# Mutating a nanobody against a Prymnesiovirus deoxynucleoside kinase domain-containing protein

The target was a deoxynucleoside kinase domain-containing protein from an unclassified Prymnesiovirus: MTTDKQPIIISFEGNIGSGKSSIFKYVEHNCDTIFSNELKICFIPEPKNVILSIVDYYDLSYQMYAYITRIYALNDAIGKNYDIIFTERSMLSDKNVFGKMARKEFASYNIDENIYYKLYTKLYAKFEPYLDNIKFIYIRTTPDACLNRINKMYNKGDYYMLYNIQNYHHFYDVWLNTTDMIEKNAVIIINGNNETNKSLFVENNFYDILMNKIVKFVSK

The starting nanobody, numbered sequentially along its chain: DVQLVESGGGLVQAGGSLRVSCAASGRTFDIAAMGWFRQAPGKEREFVAAIFPVTGNTYYADSVKGRFTISRDSAKNTVYLQMNSLKPEDTAVYYCAAETEPEDDTTEDIKLTHYWGQGTQVTVSS

This is the structural model for those sequences.
Amino acid sequence: MTTDKQPIIISFEGNIGSGKSSIFKYVEHNCDTIFSNELKICFIPEPKNVILSIVDYYDLSYQMYAYITRIYALNDAIGKNYDIIFTERSMLSDKNVFGKMARKEFASYNIDENIYYKLYTKLYAKFEPYLDNIKFIYIRTTPDACLNRINKMYNKGDYYMLYNIQNYHHFYDVWLNTTDMIEKNAVIIINGNNETNKSLFVENNFYDILMNKIVKFVSK
Amino acid sequence: DVQLVESGGGLVQAGGSLRVSCAASGRTFDIAAMGWFRQAPGKEREFVAAIFPVTGNTYYADSVKGRFTISRDSAKNTVYLQMNSLKPEDTAVYYCAAETEPEDDTTEDIKLTHYWGQGTQVTVSS
Repeated sequence: MTTDKQPIIISFEGNIGSGKSSIFKYVEHNCDTIFSNELKICFIPEPKNVILSIVDYYDLSYQMYAYITRIYALNDAIGKNYDIIFTERSMLSDKNVFGKMARKEFASYNIDENIYYKLYTKLYAKFEPYLDNIKFIYIRTTPDACLNRINKMYNKGDYYMLYNIQNYHHFYDVWLNTTDMIEKNAVIIINGNNETNKSLFVENNFYDILMNKIVKFVSK
Repeated sequence: DVQLVESGGGLVQAGGSLRVSCAASGRTFDIAAMGWFRQAPGKEREFVAAIFPVTGNTYYADSVKGRFTISRDSAKNTVYLQMNSLKPEDTAVYYCAAETEPEDDTTEDIKLTHYWGQGTQVTVSS
């Protein structure tokens, strides 16, 4: 009987408006060109019904729905003998970024925040063997650039105030932009501002260069 | 460092075809793009074609689109430029170029290191 190979799990991470979803989709659409055809690769997108409004963000039932949806999708993918599983955010995003923001916003209320983390802990423990070796592709985009992109799409200043975007940026940096994570080759940090590279050949080569970085990162 | 060696240049009649090649050696794992430039006497060096190995994307100067094809041998780090329907205006020294990613790119500015071959002469007679 086969001992299933442990898949390499790689999560795309980034602030709201960072460009994370566009990069994830590009990798998904071009994976047969970018990676060997012998590799079996799975893509788990961010749950579709997770991000509707700031109220939904702080709603415990909605956060639980998102968390359970990620767990279900990961459990399903692990059972299918993939070599690589790419996820668009992860259970660790919920723990290290969005959960922290929720606690920050409810610090002045008498709310039993431990229920949220007890549930996370109980479900997390089921996947701990797969999560200890997760790698991250961190699309790091300045808060101002993220906000500008969000405002072009949604025209919703209050929901995506600079304050919120700055805090998400901070939590991502504290989690992923560390010497320890970089030296362990657990994270690669990508400049998501789409600044012009000084190429001899072409001006618009962001994705070409990015794919080169991702392939090197995946191959270790 | 990367070393680039061109070959395949020569004399050809207008309307003819010629294939030039560029073999890369050294630190070839770091090559992010390869391509061709050309320089006619008394003129500035101009872009001809490029290929990005990971995506497979190719790019061409307007003056050569439809006539020139850039390709890569994935096993050998060798890039080819197939030049068809050659015109006297295509007469130039053709230079291979490569770009590599910097080892440390944690900064905002990404500066690609450039390498050049010695050039190969292509002459198109009328």

All structures and binding changes here were predicted by computation, not observed in experiments.

## CDR1 and CDR3

With A97P, the binder was expected to bind about as tightly as the starting design. Ala97, at the base of CDR3, lay against target Phe201, and proline kept that contact while reaching Leu200. Elsewhere, binder Glu101 lost its salt bridge to target Lys216. The starting design remained the running best.

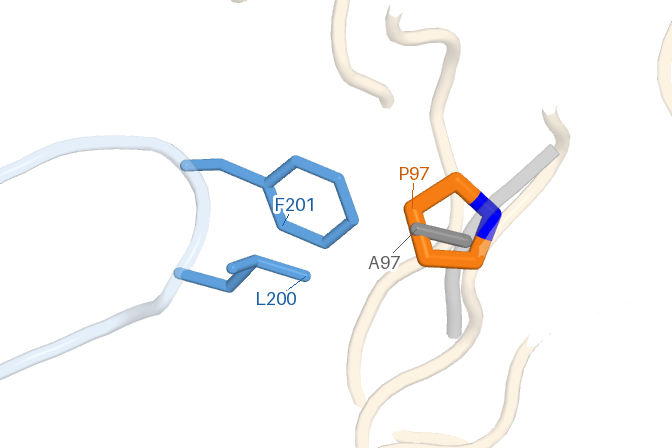
A97P beside target Leu200 and Phe201, with the old side chain gray, the new one orange and target residues blue. The close-ups each come from a single predicted structure, whose polar contacts are dashed; the description keeps to bonds found in a majority of the models.

The M34L/D105E candidate was predicted to bind about as strongly as the running best and was not kept. In CDR1, leucine only grazed target Phe201, as methionine had. In CDR3, Glu105 failed to maintain the salt bridge from Asp105 to target Lys213, and binder Glu101 again lost its own. Neither charge pair appeared essential.

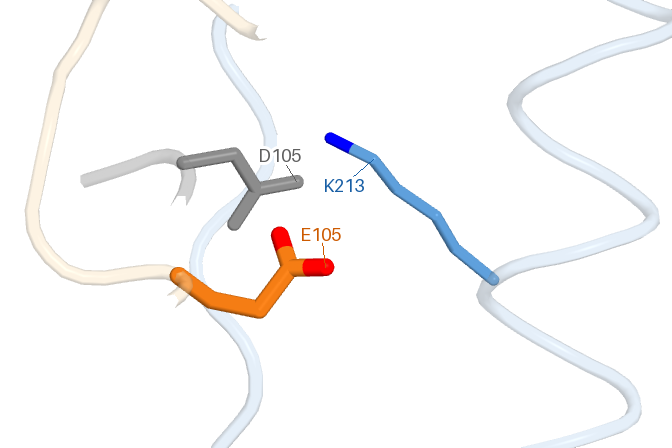
D105E beside target Lys213.

## CDR2 and the surrounding loops

The modelled complex suggested that I31Q/V54W greatly loosened binding, leaving no reliable placement on the target. Binder Ile31 had only brushed target Asn212, whereas Val54 in CDR2 nestled against target Ile34, Met211 and Asn212. Tryptophan may have been too large there, although the mutations were not separated.

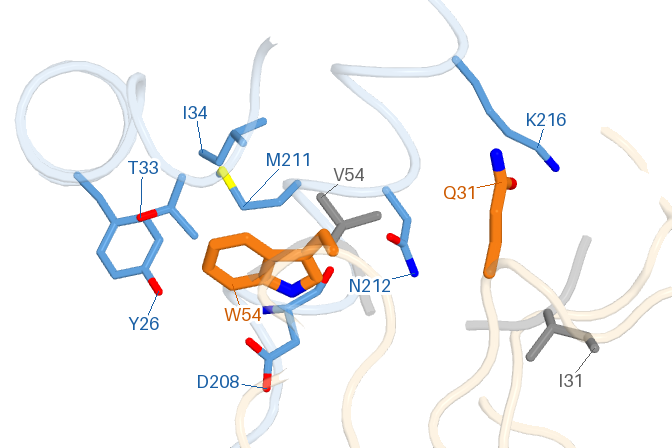
V54W and I31Q with target residues including Ile34, Met211 and Asn212.

When F52L/Y59H was made, predicted binding fell sharply and the complex became uncertain. Phe52 had covered target Val202, Asn205, Asp208 and Ile209, while Tyr59 touched Val202 and hydrogen-bonded to Asp208. Shrinking both CDR2 aromatics plausibly removed too much packing surface and polar reach.

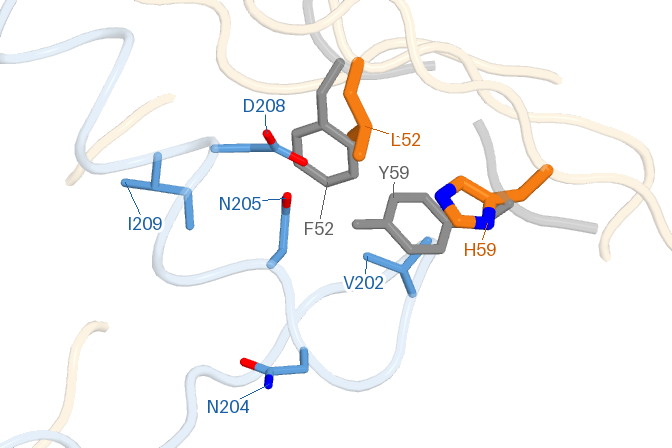
F52L and Y59H near target Val202, Asn205, Asp208 and Ile209.

The predicted effect of G35R/E99V was much weaker binding, with no trustworthy bound structure. Glu99 in CDR3 had hydrogen-bonded to target Ser199 and the Leu200 backbone, which a valine side chain cannot do. Binder Gly35 sat just beside target Phe201, where arginine probably lacked room. Either could have been responsible.

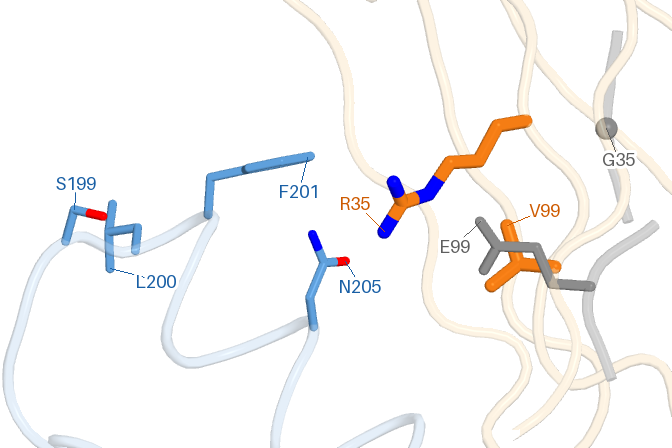
E99V and G35R near target Ser199, Leu200 and Phe201.

Under T55R/D109Q, the predicted interaction was strongly disfavoured, and the binding mode was unresolved. Binder Thr55 had hydrogen-bonded to target Asp208 and rested on Met211, while Asp109 in CDR3 had no persistent partner. Arginine might seem a natural match for aspartate, but its length may not have suited this close contact.

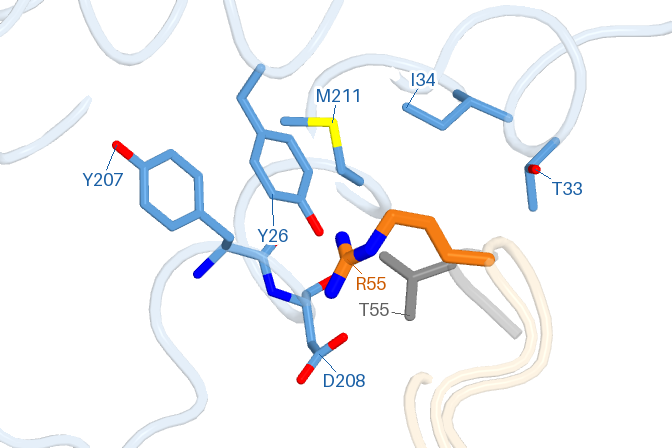
T55R laid onto the earlier design's pose, near target Asp208 and Met211.

With D30S/F52Y, the binder was expected to bind more tightly. Tyr52 preserved the phenylalanine's packing, and its hydroxyl added hydrogen bonds to target Ser199 and Asn205. Ser30 in CDR1 gave up the aspartate's salt bridge to target Lys216, while binder Glu108 and Asp109 picked up target Asn191. The hydroxyl offered an attractive explanation, but was not tested alone. This pair became the running best.

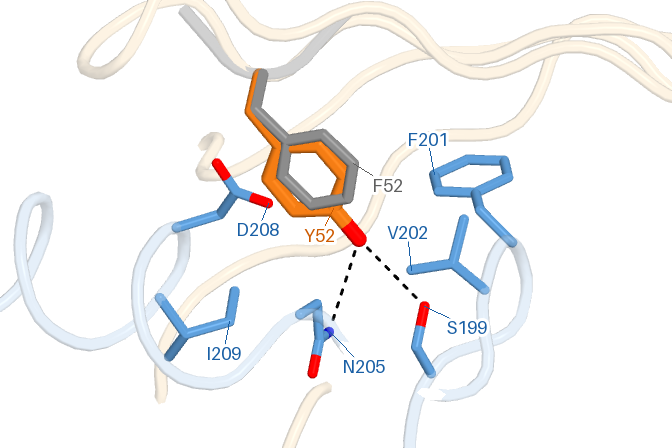
F52Y among target Ser199, Val202, Asn205, Asp208 and Ile209.

The Y52T/L112F candidate was predicted to bind far less strongly and could not be placed with confidence. Threonine lacked the ring and reach of binder Tyr52. Leu112 in CDR3 had only skimmed target Lys198, Ser199, Asn205 and Ile209, so phenylalanine may also have crowded that space.

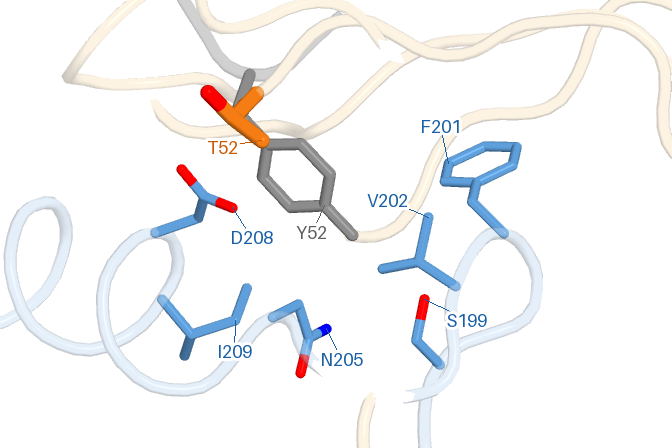
Y52T laid onto the earlier design's pose, near target Ser199, Asn205, Asp208 and Ile209.

## The Phe201 loop and the neighbouring helix

The modelled complex suggested that G35P/D105W greatly loosened binding. Pro35 pressed on target Phe201, which glycine had scarcely met, and Trp105 reached target Ile188, Lys216 and Lys220, where aspartate had by now no regular partner. However, binder Ala33 lost Phe201, and Tyr52 shifted onto it from target Ser199 and Val202. The new contacts apparently came at the expense of the central fit.

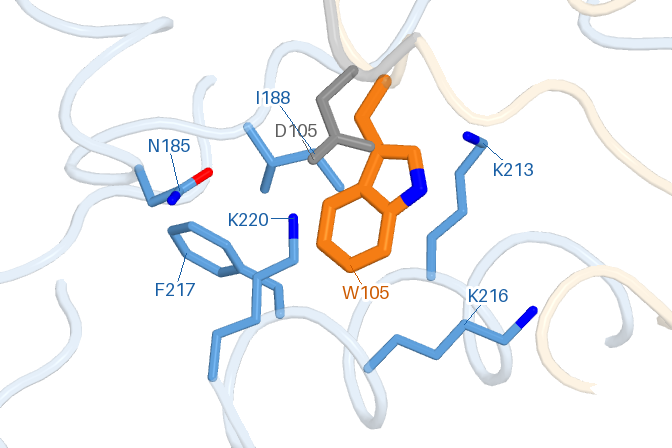
D105W near target Ile188, Lys216 and Lys220.

When S30D/L112G was made, predicted binding stayed about the same, so the pair was not adopted. Binder Asp30 recovered its salt bridge to target Lys216, while Gly112 shed the leucine's glancing contacts. Binder Glu108 also let go of target Arg140, Ile189 and Asn191. Gains and losses may have cancelled.

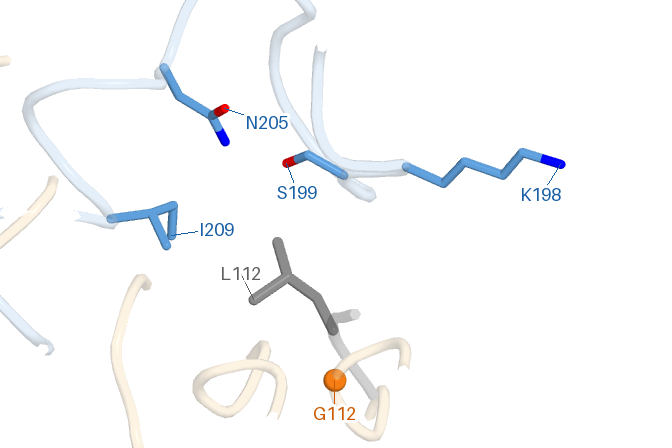
L112G near target Lys198, Ser199, Asn205 and Ile209.

The computed effect of T55N was weaker binding. Like threonine, asparagine hydrogen-bonded to target Asp208 and lay against Met211, and binder Asp105 even regained its salt bridge to target Lys213. The contacts did not explain the loss, and Thr55 stayed.

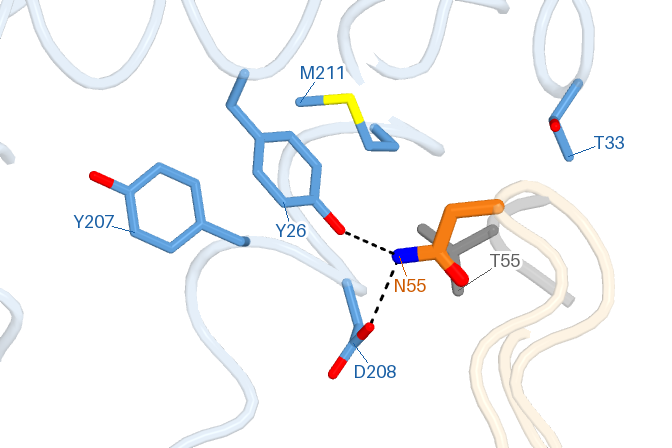
T55N beside target Asp208 and Met211.

Under E101M, the predicted interaction was favoured. Glu101 in CDR3 had paired with target Lys216, whereas methionine lay along the helix against Ile209, Asn212 and Lys213. Binder Glu103 and Thr107 also gained backbone hydrogen bonds to target Lys216 and Lys213, respectively. Since this mutation stood alone, it suggested that a flexible nonpolar side chain suited the site better than a charge; lysine, after all, has a long hydrocarbon stem. Met101 joined the running best.

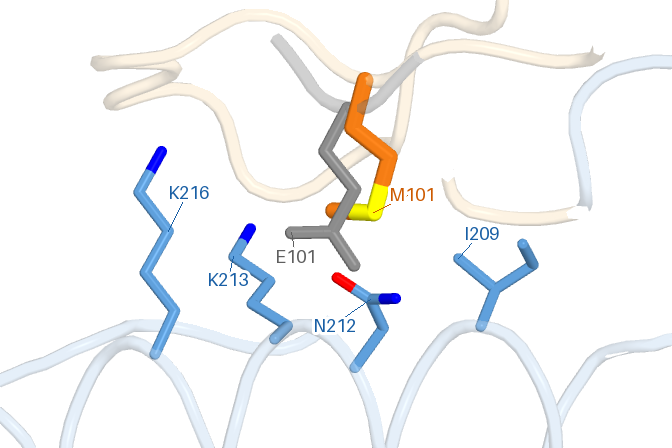
E101M against target Ile209, Asn212, Lys213 and Lys216.

With A32V/H114Q, the binder was expected to bind more tightly. In CDR1, Val32 settled against target Ile209 and Asn212, which alanine had hardly reached. In CDR3, Gln114 retained the histidine's contact with target Leu200 and added a hydrogen bond to the Lys198 backbone. Binder Pro102 also gained a backbone hydrogen bond to target Lys216. Both mutations entered the running best, their separate contributions unknown.

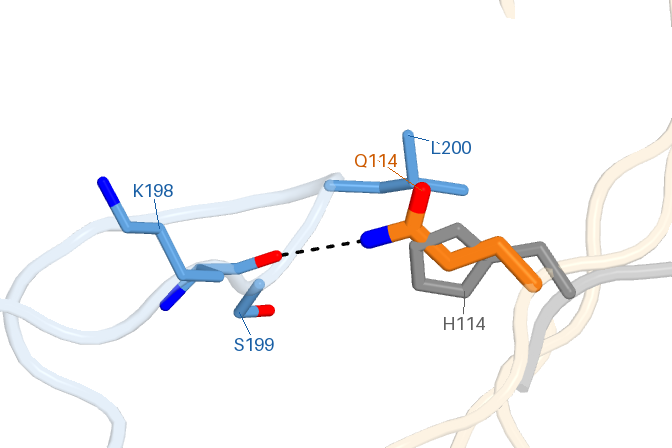
H114Q beside target Lys198, Ser199 and Leu200.

## The CDR3 tip and the rim of CDR2

The T107S/I110T candidate was predicted to bind about as strongly as the running best and was set aside. Binder Ser107 kept the backbone hydrogen bond to target Lys213, which needs no particular side chain. Ile110 had leaned on target Ile209 and Lys213; threonine kept Ile209, hydrogen-bonded to Lys213 and made a backbone hydrogen bond to Asn197. Polar contacts seemed to compensate for lost packing.

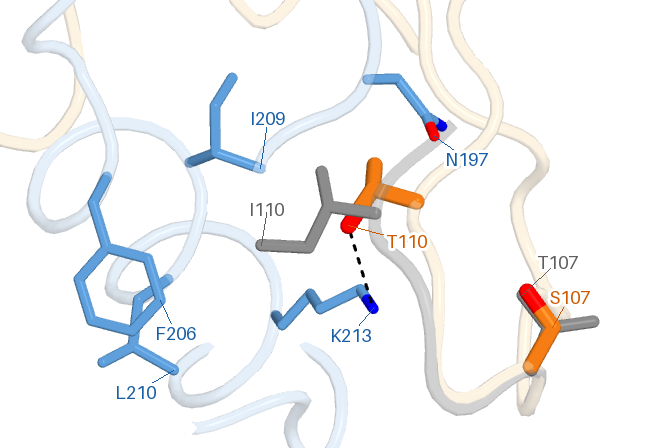
I110T and T107S near target Asn197, Ile209 and Lys213.

The modelled complex suggested that Y59H/E108M loosened binding. Binder His59 still touched target Val202 but lost the tyrosine's hold on Asp208. Met108 stayed against target Ile189 and Asn191, without the glutamate's salt bridge to Arg140 or its backbone pairing with Asn191. Either polar loss could have mattered, and neither mutation was kept.

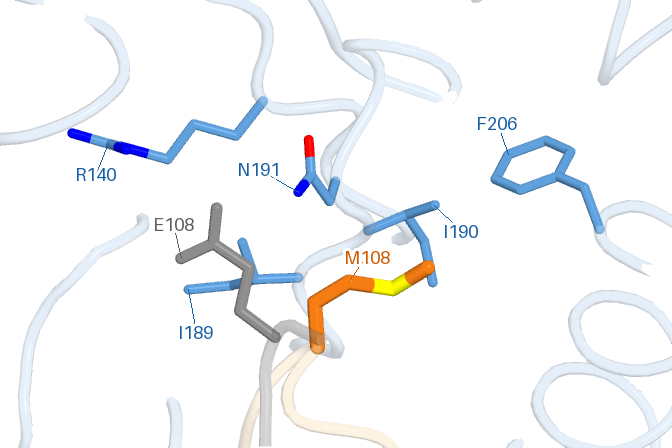
E108M beside target Arg140, Ile189 and Asn191.

When G56R was made, predicted binding hardly changed. Arginine in CDR2 rested on target Thr33, which glycine had only approached. Binder Tyr52 regained its intermittent hydrogen bond to target Ser199, while Pro102 lost its bond to Lys216. This rim position seemed to tolerate bulk without rewarding it, and Gly56 stayed.

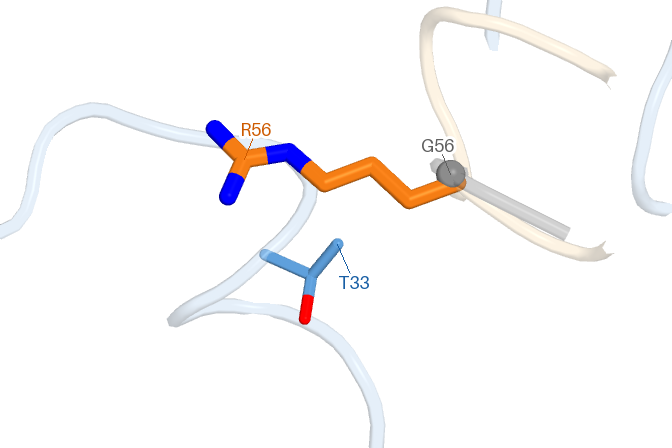
G56R beside target Thr33.

The predicted effect of I110T alone was neither stronger nor weaker binding. Threonine retained the isoleucine's contacts with target Ile209 and Lys213 and added a hydrogen bond to the lysine. Nearby, binder Glu103 gained a backbone hydrogen bond to target Lys220, while Thr107 and Glu108 lost theirs. The loop seemed merely to exchange contacts, and the mutation was not kept.

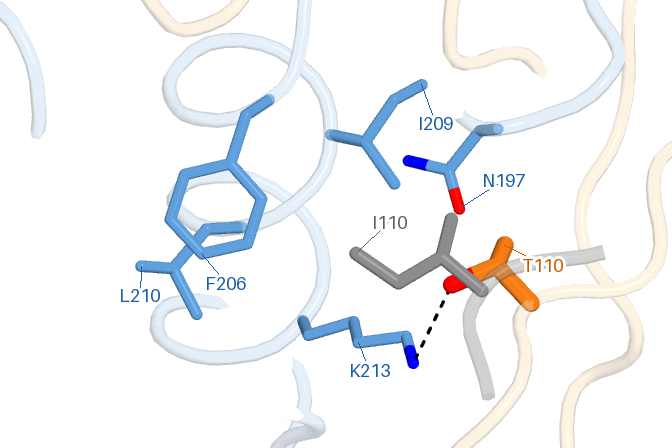
I110T beside target Ile209 and Lys213.

## What the target wants from a binder

The best design overall carried D30S/A32V/F52Y/E101M/H114Q. It was predicted to bind far better than the starting nanobody, through a confidently modelled interface.

Its sequence was: DVQLVESGGGLVQAGGSLRVSCAASGRTFSIVAMGWFRQAPGKEREFVAAIYPVTGNTYYADSVKGRFTISRDSAKNTVYLQMNSLKPEDTAVYYCAAETMPEDDTTEDIKLTQYWGQGTQVTVSS

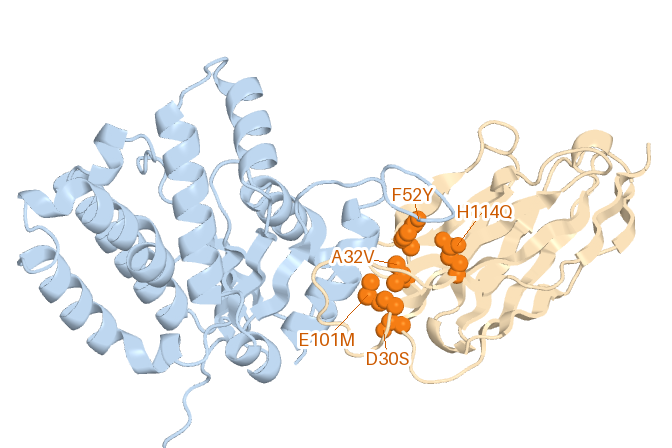
The whole final complex, with the target pale blue, the binder pale orange and side chains that differ from the start as orange spheres.

The predictions favoured a nonpolar cradle for target Leu200 and Phe201, built from binder Ala33, Phe37, Phe47, Ala50, Ala97 and Trp116, most of which were never varied. Polar residues lined its edge, with Glu99 and Gln114 bonding to the target loop. Candidates that replaced the adjacent binder Gly35 were predicted to fare much worse, though each carried another mutation.

Around target Asn205 and Asp208, the favoured binder offered an aromatic ring at 52, tyrosine in the best design, a compact Val54, and hydrogen bonds from Thr55, Asn57 and Tyr59. Along target Ile209, Asn212 and Lys213, the predictions preferred nonpolar packing, most clearly from binder Met101 and possibly from Val32. Binder Glu108 provided an acidic partner for target Arg140, while binder positions 56 and 110 tolerated the substitutions tried.

The predictions argued against shrinking the CDR2 aromatics or enlarging binder positions 54 and 55, although only T55N was tested alone. They also gave little reason to chase salt bridges to target Lys213 and Lys216, or extra peripheral contacts that might disturb the fit around Phe201.